A tryptophan in a surface loop, with a second on a neighbouring helix, was the most distinctive feature of the site on this target, a nucleotidyltransferase from Bacillaceae. The binder was a helical minibinder of 65 residues. All structures and binding outcomes described here were computed, and none rested on a measured affinity.

Target sequence: MRDAPELKRIREEAKQVLLEGPDLWSESVIREKRYFITDLLEDFIGCSSRDEGIFIAGSLAERTGDFILRTNKCWSGSSKWLLRALKRHDPTIAGQFSDAFDRYYRNGEKESVIQLVDEAMVPHGGRLFEGFSIGKDT

Starting binder sequence: SILRALEEVFVEKRGDEEATVQIARVFQELEGVDESDEEAVEEVIRRIVSPAYFRLIIEAARRNQ

Modelled complex:
Amino acid sequence: MRDAPELKRIREEAKQVLLEGPDLWSESVIREKRYFITDLLEDFIGCSSRDEGIFIAGSLAERTGDFILRTNKCWSGSSKWLLRALKRHDPTIAGQFSDAFDRYYRNGEKESVIQLVDEAMVPHGGRLFEGFSIGKDT
Amino acid sequence: SILRALEEVFVEKRGDEEATVQIARVFQELEGVDESDEEAVEEVIRRIVSPAYFRLIIEAARRNQ
Repeated sequence: MRDAPELKRIREEAKQVLLEGPDLWSESVIREKRYFITDLLEDFIGCSSRDEGIFIAGSLAERTGDFILRTNKCWSGSSKWLLRALKRHDPTIAGQFSDAFDRYYRNGEKESVIQLVDEAMVPHGGRLFEGFSIGKDT
Repeated sequence: SILRALEEVFVEKRGDEEATVQIARVFQELEGVDESDEEAVEEVIRRIVSPAYFRLIIEAARRNQ
């Protein structure tokens, strides 16, 4: 029979892991993420194909959500867990996500997505177009 | 039991960020679930963790029987 205090400690540890959050990304990781998000955003802005835009938007949602969460010491997630994590972090940002991507998927409106992605990066220097090489970041 | 296997995999996977978070979310979602109902516990696990971690937990449960 399992010891009740041991079970309680495991459950409390799990709760503490979720509350504590992940280690913060290094500055070099943040620069790498800004570069790849900027690249996706430029593809999205310049995209004339709705079908391609739908796939790019999916990638933007995931990467931007991860960026916001990890730069604020929050666990990310996939699918519904990404939305849940965003809501837990900042319900206003989560609402902006749902609204921006719903506007794009329903109506092809890009501006709210562009603005959301830009605003996520502003505290960390904004878009990063140049001066970054993958694997050479010292 | 499947619940014991879940606990063992959680302890074993300390340091693995993805496994730890997914299993911790299972524990959170088990609040309010009848833990003696093995099928209910299994369904919560299946719904939350990746297929790879689900197989790992099921295999651990079989070894403990």

In the starting model, the loop tryptophan, target W75, lay against binder E17 and V21, and target W81 against binder E29 and I48. The binder's first two helices covered a largely nonpolar stretch of target helix that included I10, A14, V17 and L18. Salt bridges joined binder R14, E17 and E35 to target E13, R70 and R11, respectively. Each variant was made from the best design so far, the baseline, and compared with it.

With I48Q, the modelled interaction became stronger. The isoleucine, in the binder's third helix, had packed against target W81, whereas the glutamine hydrogen-bonded to it through its backbone. Binder R25 lost a hydrogen bond to the backbone of target S76 but settled against R88, and binder E18 and R47 gained hydrogen bonds to target S78 and R84. The benefit probably came from this wider repositioning, and the variant became the baseline.

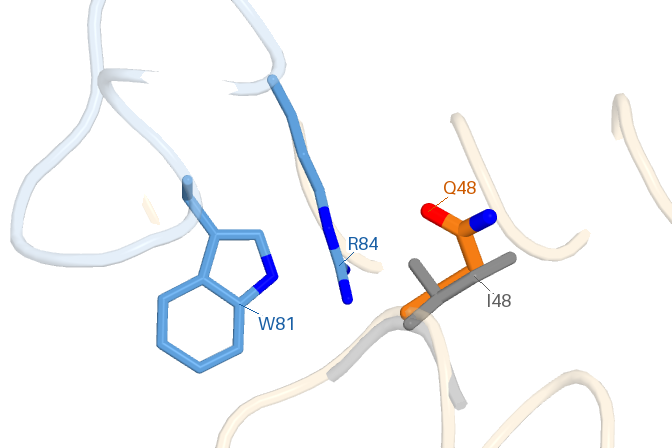
I48Q beside target W81 and R84, with the old binder laid onto the new pose, the old side chain gray, the new one orange and target residues blue. Each close-up shows one of several predicted models, with close polar atoms joined by dashes; the text goes by what most predictions agree on, which may be fewer bonds.

R4A left predicted binding essentially unchanged. The first-helix arginine had rested against target R2, which the alanine hardly reached. Lost packing may have been offset by relief of the repulsion between the arginines. The mutation was not kept.

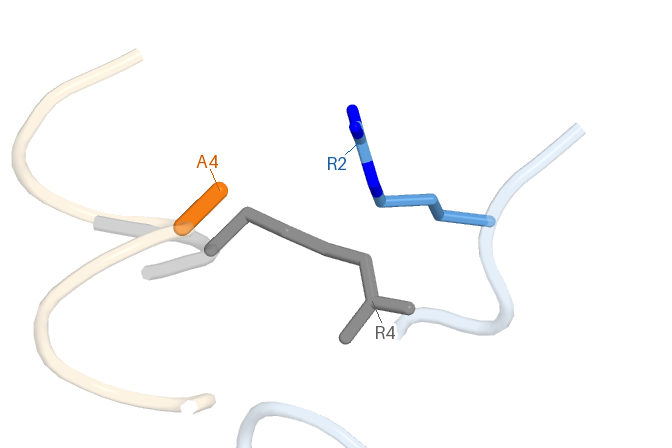
R4A beside target R2.

The F10N variant was predicted to bind far worse. The phenylalanine, in the first helix, had spread across target I10, E13 and A14, but asparagine held no stable contact. Binder T20 and F27 also came away from target V17 and A14, although binder E18 met target G77. A small polar amide was evidently a poor substitute for a broad nonpolar ring.

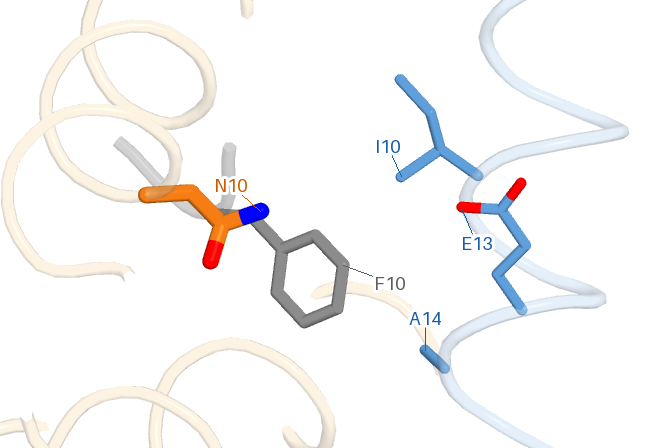
F10N with target I10, E13 and A14.

Together, E7K and F27L gave an expected weaker binder. The lysine retained the packing on target I10 and added a salt bridge to target E6. The leucine, in the second helix, still touched target A14 but no longer R11. Binder Q28 gained target K15, while T20 lost target V17. Losing the ring may have outweighed the new charge pair, but the two effects could not be separated.

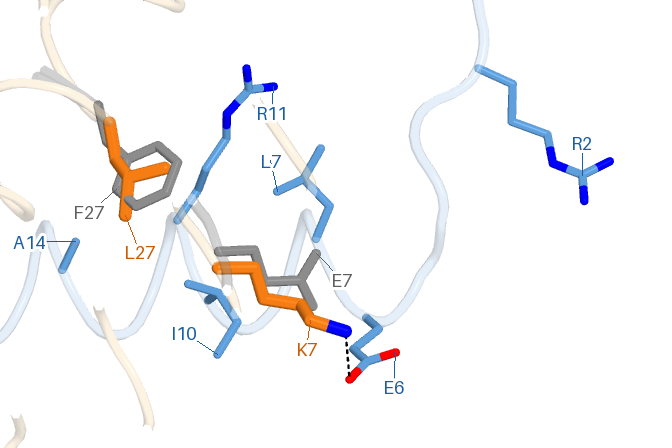
E7K and F27L with target R2, E6, L7, I10, R11 and A14.

V21A weakened the modelled interaction. Both valine and alanine packed on target W75 from the second helix, so the contacts alone did not explain the decline. The smaller side chain presumably covered less of the indole ring.

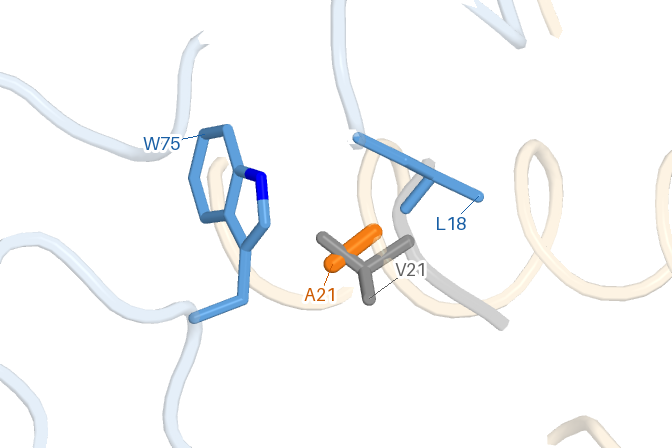
V21A with target L18 and W75.

Q22V was also predicted to bind worse. In the baseline, this second-helix glutamine lay against target W81, and the shorter, branched valine made no lasting contact. Binder S50 left W81 too, and the links from binder E18 and T20 to target S78 and V17 disappeared. The glutamine's reach may have steadied this side of the interface.

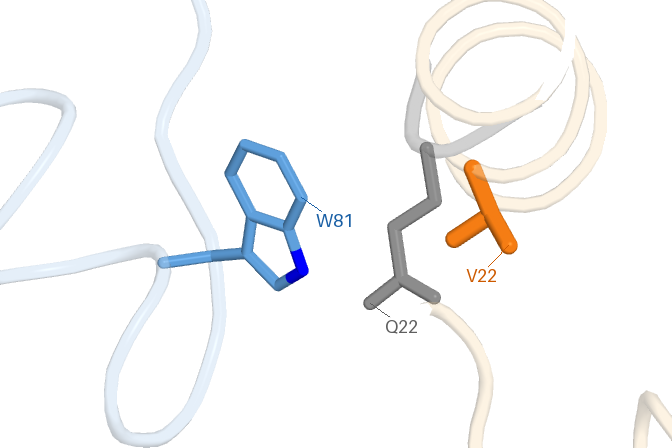
Q22V beside target W81.

Combining E35L with R47D made no appreciable difference to predicted binding. The leucine, in a binder loop, gave up the salt bridge to target R11. The aspartate, in the third helix, preserved the backbone hydrogen bond to target R84 and added a salt bridge to it. The changes might have cancelled or might both have been minor, and neither was retained.

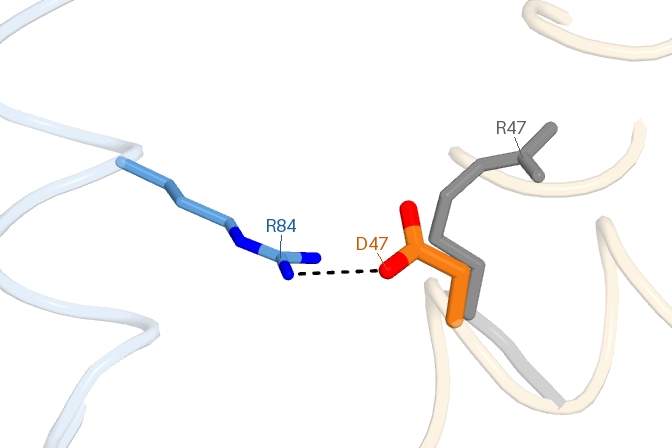
R47D beside target R84.

The variant carrying L3A and R25E was expected to bind about as well as the baseline. Binder position 3 only grazed target R11 with either side chain. In the second helix, E25 still packed on target L18 and R88, and it replaced repulsion from R88 with a salt bridge. Better charge matching thus brought no evident gain, and the baseline stood.

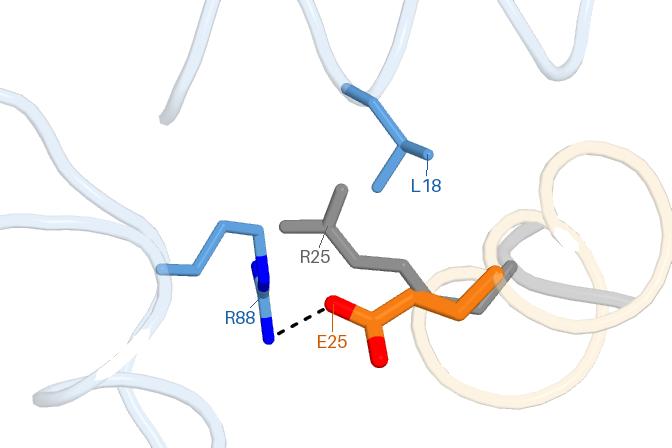
R25E with target L18 and R88.

Q48D had no clear effect on the modelled interaction and was not adopted. Aspartate made the same backbone hydrogen bond to target W81 as glutamine, consistent with a contact that either polar side chain could accommodate.

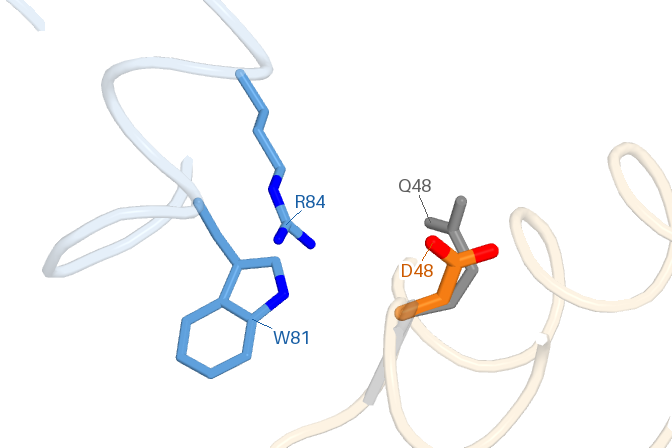
Q48D with target W81 and R84.

Predicted binding likewise held level with R47H. The histidine maintained the backbone hydrogen bond to target R84 and also packed against that residue, but the extra contact apparently added little. The baseline kept its arginine.

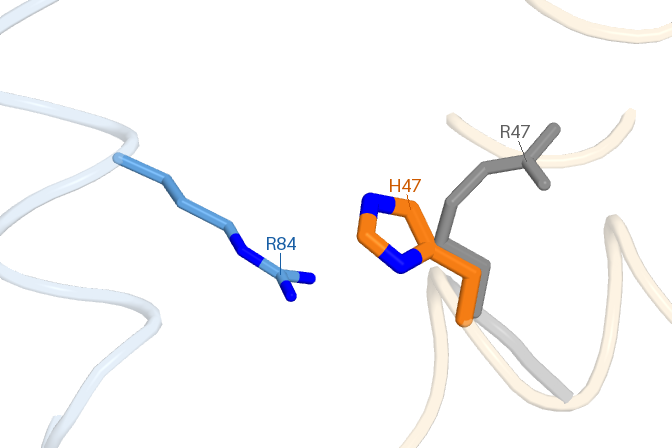
R47H beside target R84.

R25Y and E43A together produced an expected stronger binder. The tyrosine packed on target L18 and R88, as the arginine had, but offered R88 a hydrogen bond in place of a like charge. Position 43, in the third helix, had no persistent target contact before or after. A neutral ring that suited both leucine and arginine was the likelier cause, although it was not tested alone. Both mutations entered the baseline.

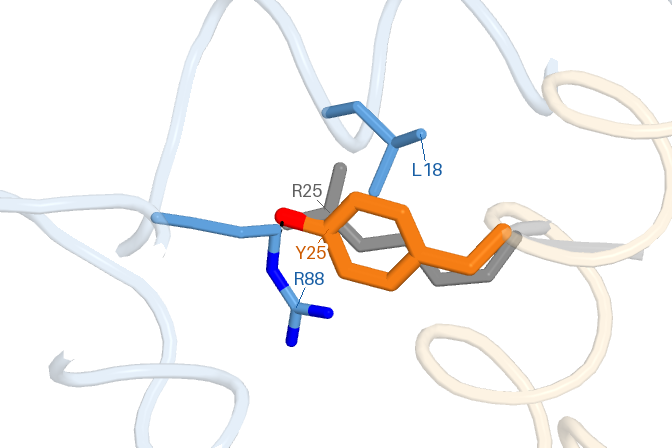
R25Y with target L18 and R88.

When E17Q was paired with Q22R, the modelled interaction weakened. Binder Q17, in the second helix, stayed on target W75 but lacked the salt bridge to R70. Binder R22 stayed on target W81 but brought positive charge close to R88. The backbone hydrogen bond to W81 passed from binder Q48 to R47, and binder T20 and F27 lost target V17 and I10. Either charge change could have been responsible.

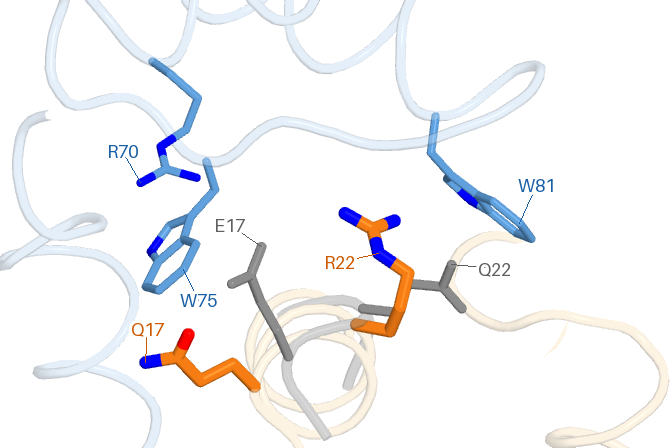
E17Q and Q22R with target R70, W75 and W81.

E17K on its own was predicted to bind worse. Lysine also packed on target W75 without pairing with R70, and binder T20 again left target V17. Since both replacements of E17 kept the tryptophan contact, its negative charge appeared to be the valuable feature.

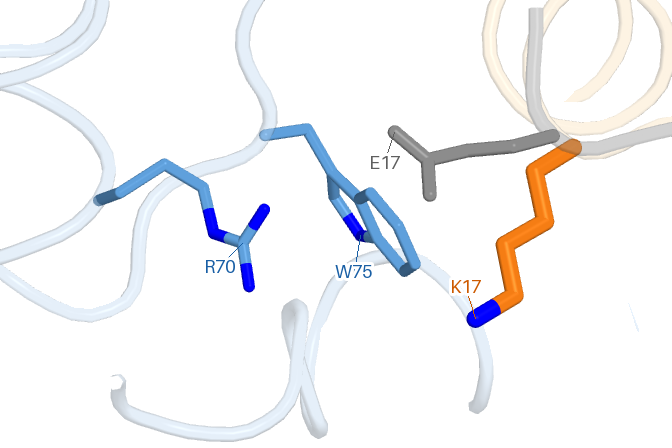
E17K with target R70 and W75.

E7G with S50V left the expected binding strength much as it was. In this baseline, binder E7 packed on target I10 and formed a salt bridge with R11, whereas glycine merely brushed target L7 and I10. Valine at binder loop position 50 touched target W81 just as serine had, and binder F27 shifted from target A14 to L7. The glutamate seemed dispensable, but the pair was not carried forward.

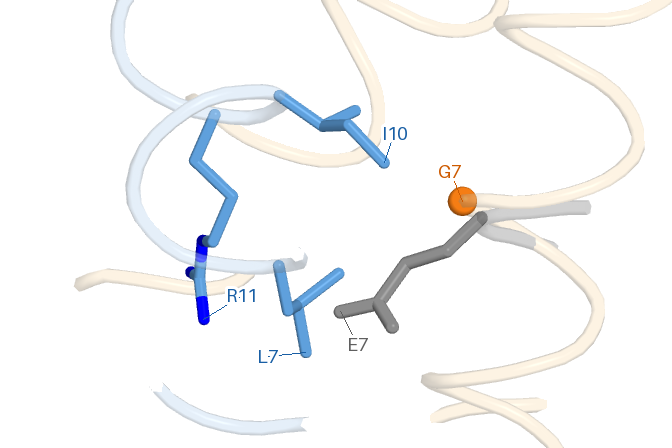
E7G with target L7, I10 and R11.

The combination of F10I and E31L was expected to be a far weaker binder. The new isoleucine reached target I10 but not E13 or A14, and the leucine, in the second helix, lost a marginal contact with target K15. Binder Q22 and F27 also parted from target W81 and A14. Given the result with F10N, removal of the ring was the more plausible cause.

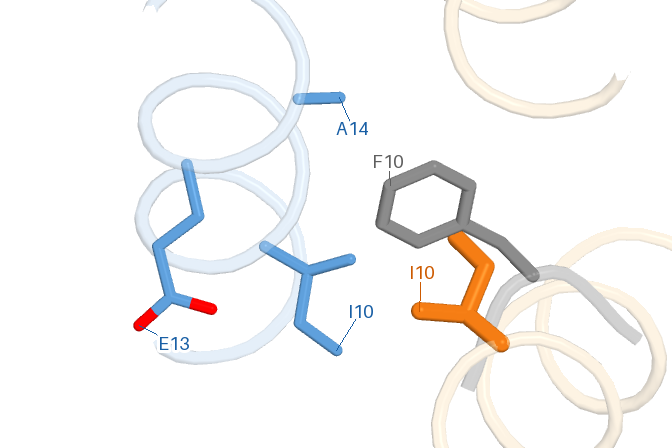
F10I with target I10, E13 and A14.

E7A strengthened the modelled interaction and joined the baseline. Alanine kept the packing on target I10 while giving up the salt bridge to R11. A small, helix-favouring side chain may have suited this nonpolar contact better than a flexible charged one, while supplying a methyl group that glycine lacked.

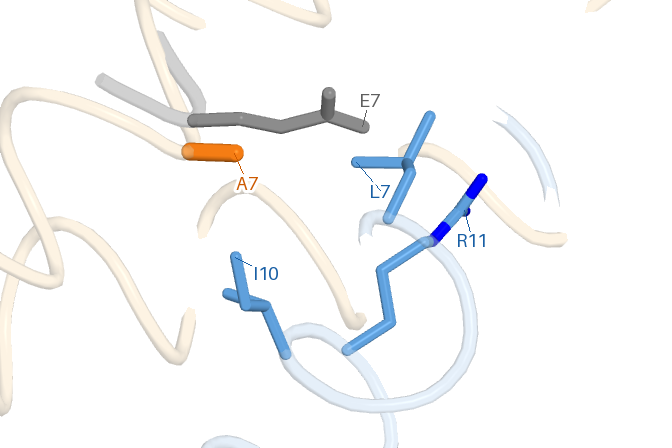
E7A with target L7, I10 and R11.

With F10L, the design was predicted to bind worse. Leucine made only glancing contact with target I10 and A14 and none with E13. Binder T20 lost target V17, although binder E18 gained a hydrogen bond to the backbone of target S78. Hydrophobicity alone seemed insufficient here without the breadth of the phenyl ring.

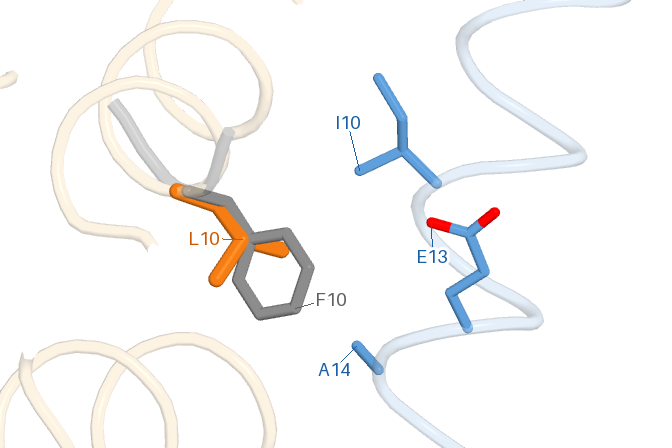
F10L with target I10, E13 and A14.

R47D, now tested alone, did not noticeably alter predicted binding. It again added a salt bridge to target R84 while preserving the backbone hydrogen bond. The cost of taking water from both charges may have offset their attraction, and the mutation was set aside.

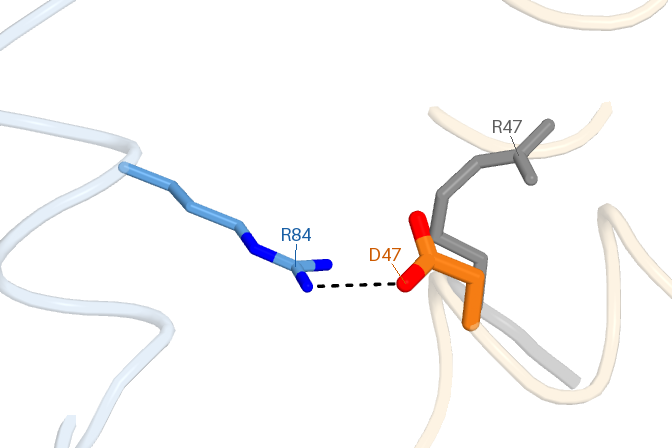
R47D, as a single mutation, beside target R84.

R47E was similarly neutral for the modelled interaction and was not kept. The longer acid made the same backbone hydrogen bond and salt bridge with target R84, and binder L3 came to rest on target L7. Every residue tried at position 47 shared the backbone contact, which may explain its tolerance.

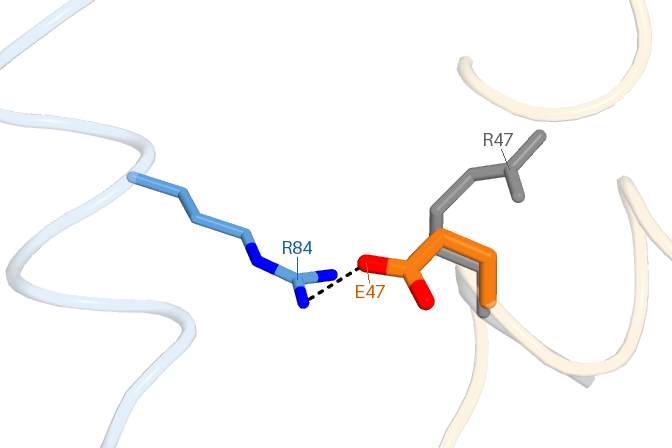
R47E beside target R84.

The best design overall carried E7A, R25Y, E43A and I48Q. It was predicted to bind far better than the starting design, with a confidently modelled interface. In that model, binder Y25 packed on target L18 and R88, although its hydrogen bond to R88 did not persist.

Final binder sequence: SILRALAEVFVEKRGDEEATVQIAYVFQELEGVDESDEEAVEAVIRRQVSPAYFRLIIEAARRNQ

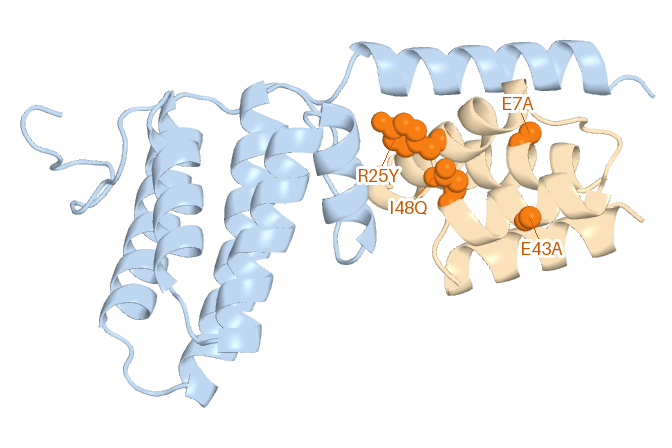
The whole final complex, with the target pale blue, the binder pale orange and the side chains that differ from the start as orange spheres.

Taken together, the predictions favoured phenylalanine at binder position 10, spanning target I10, E13 and A14, with alanine at position 7 beside it. Around the target's tryptophans, they favoured an acid at binder position 17 to pair with R70, valine over alanine at 21 against W75, and glutamine at 22 and a polar residue at 48 beside W81. Tyrosine at binder position 25, against target L18 and R88, and phenylalanine at 27, against target I10, R11 and A14, also seemed preferable, though that evidence came from paired mutations. The changes to avoid were removing the ring at position 10, losing the negative charge at 17 and shortening the side chains at 21 or 22. New salt bridges to target R84 or R88 brought no predicted gain, which suggested that this site rewarded close packing more readily than additional charge pairs.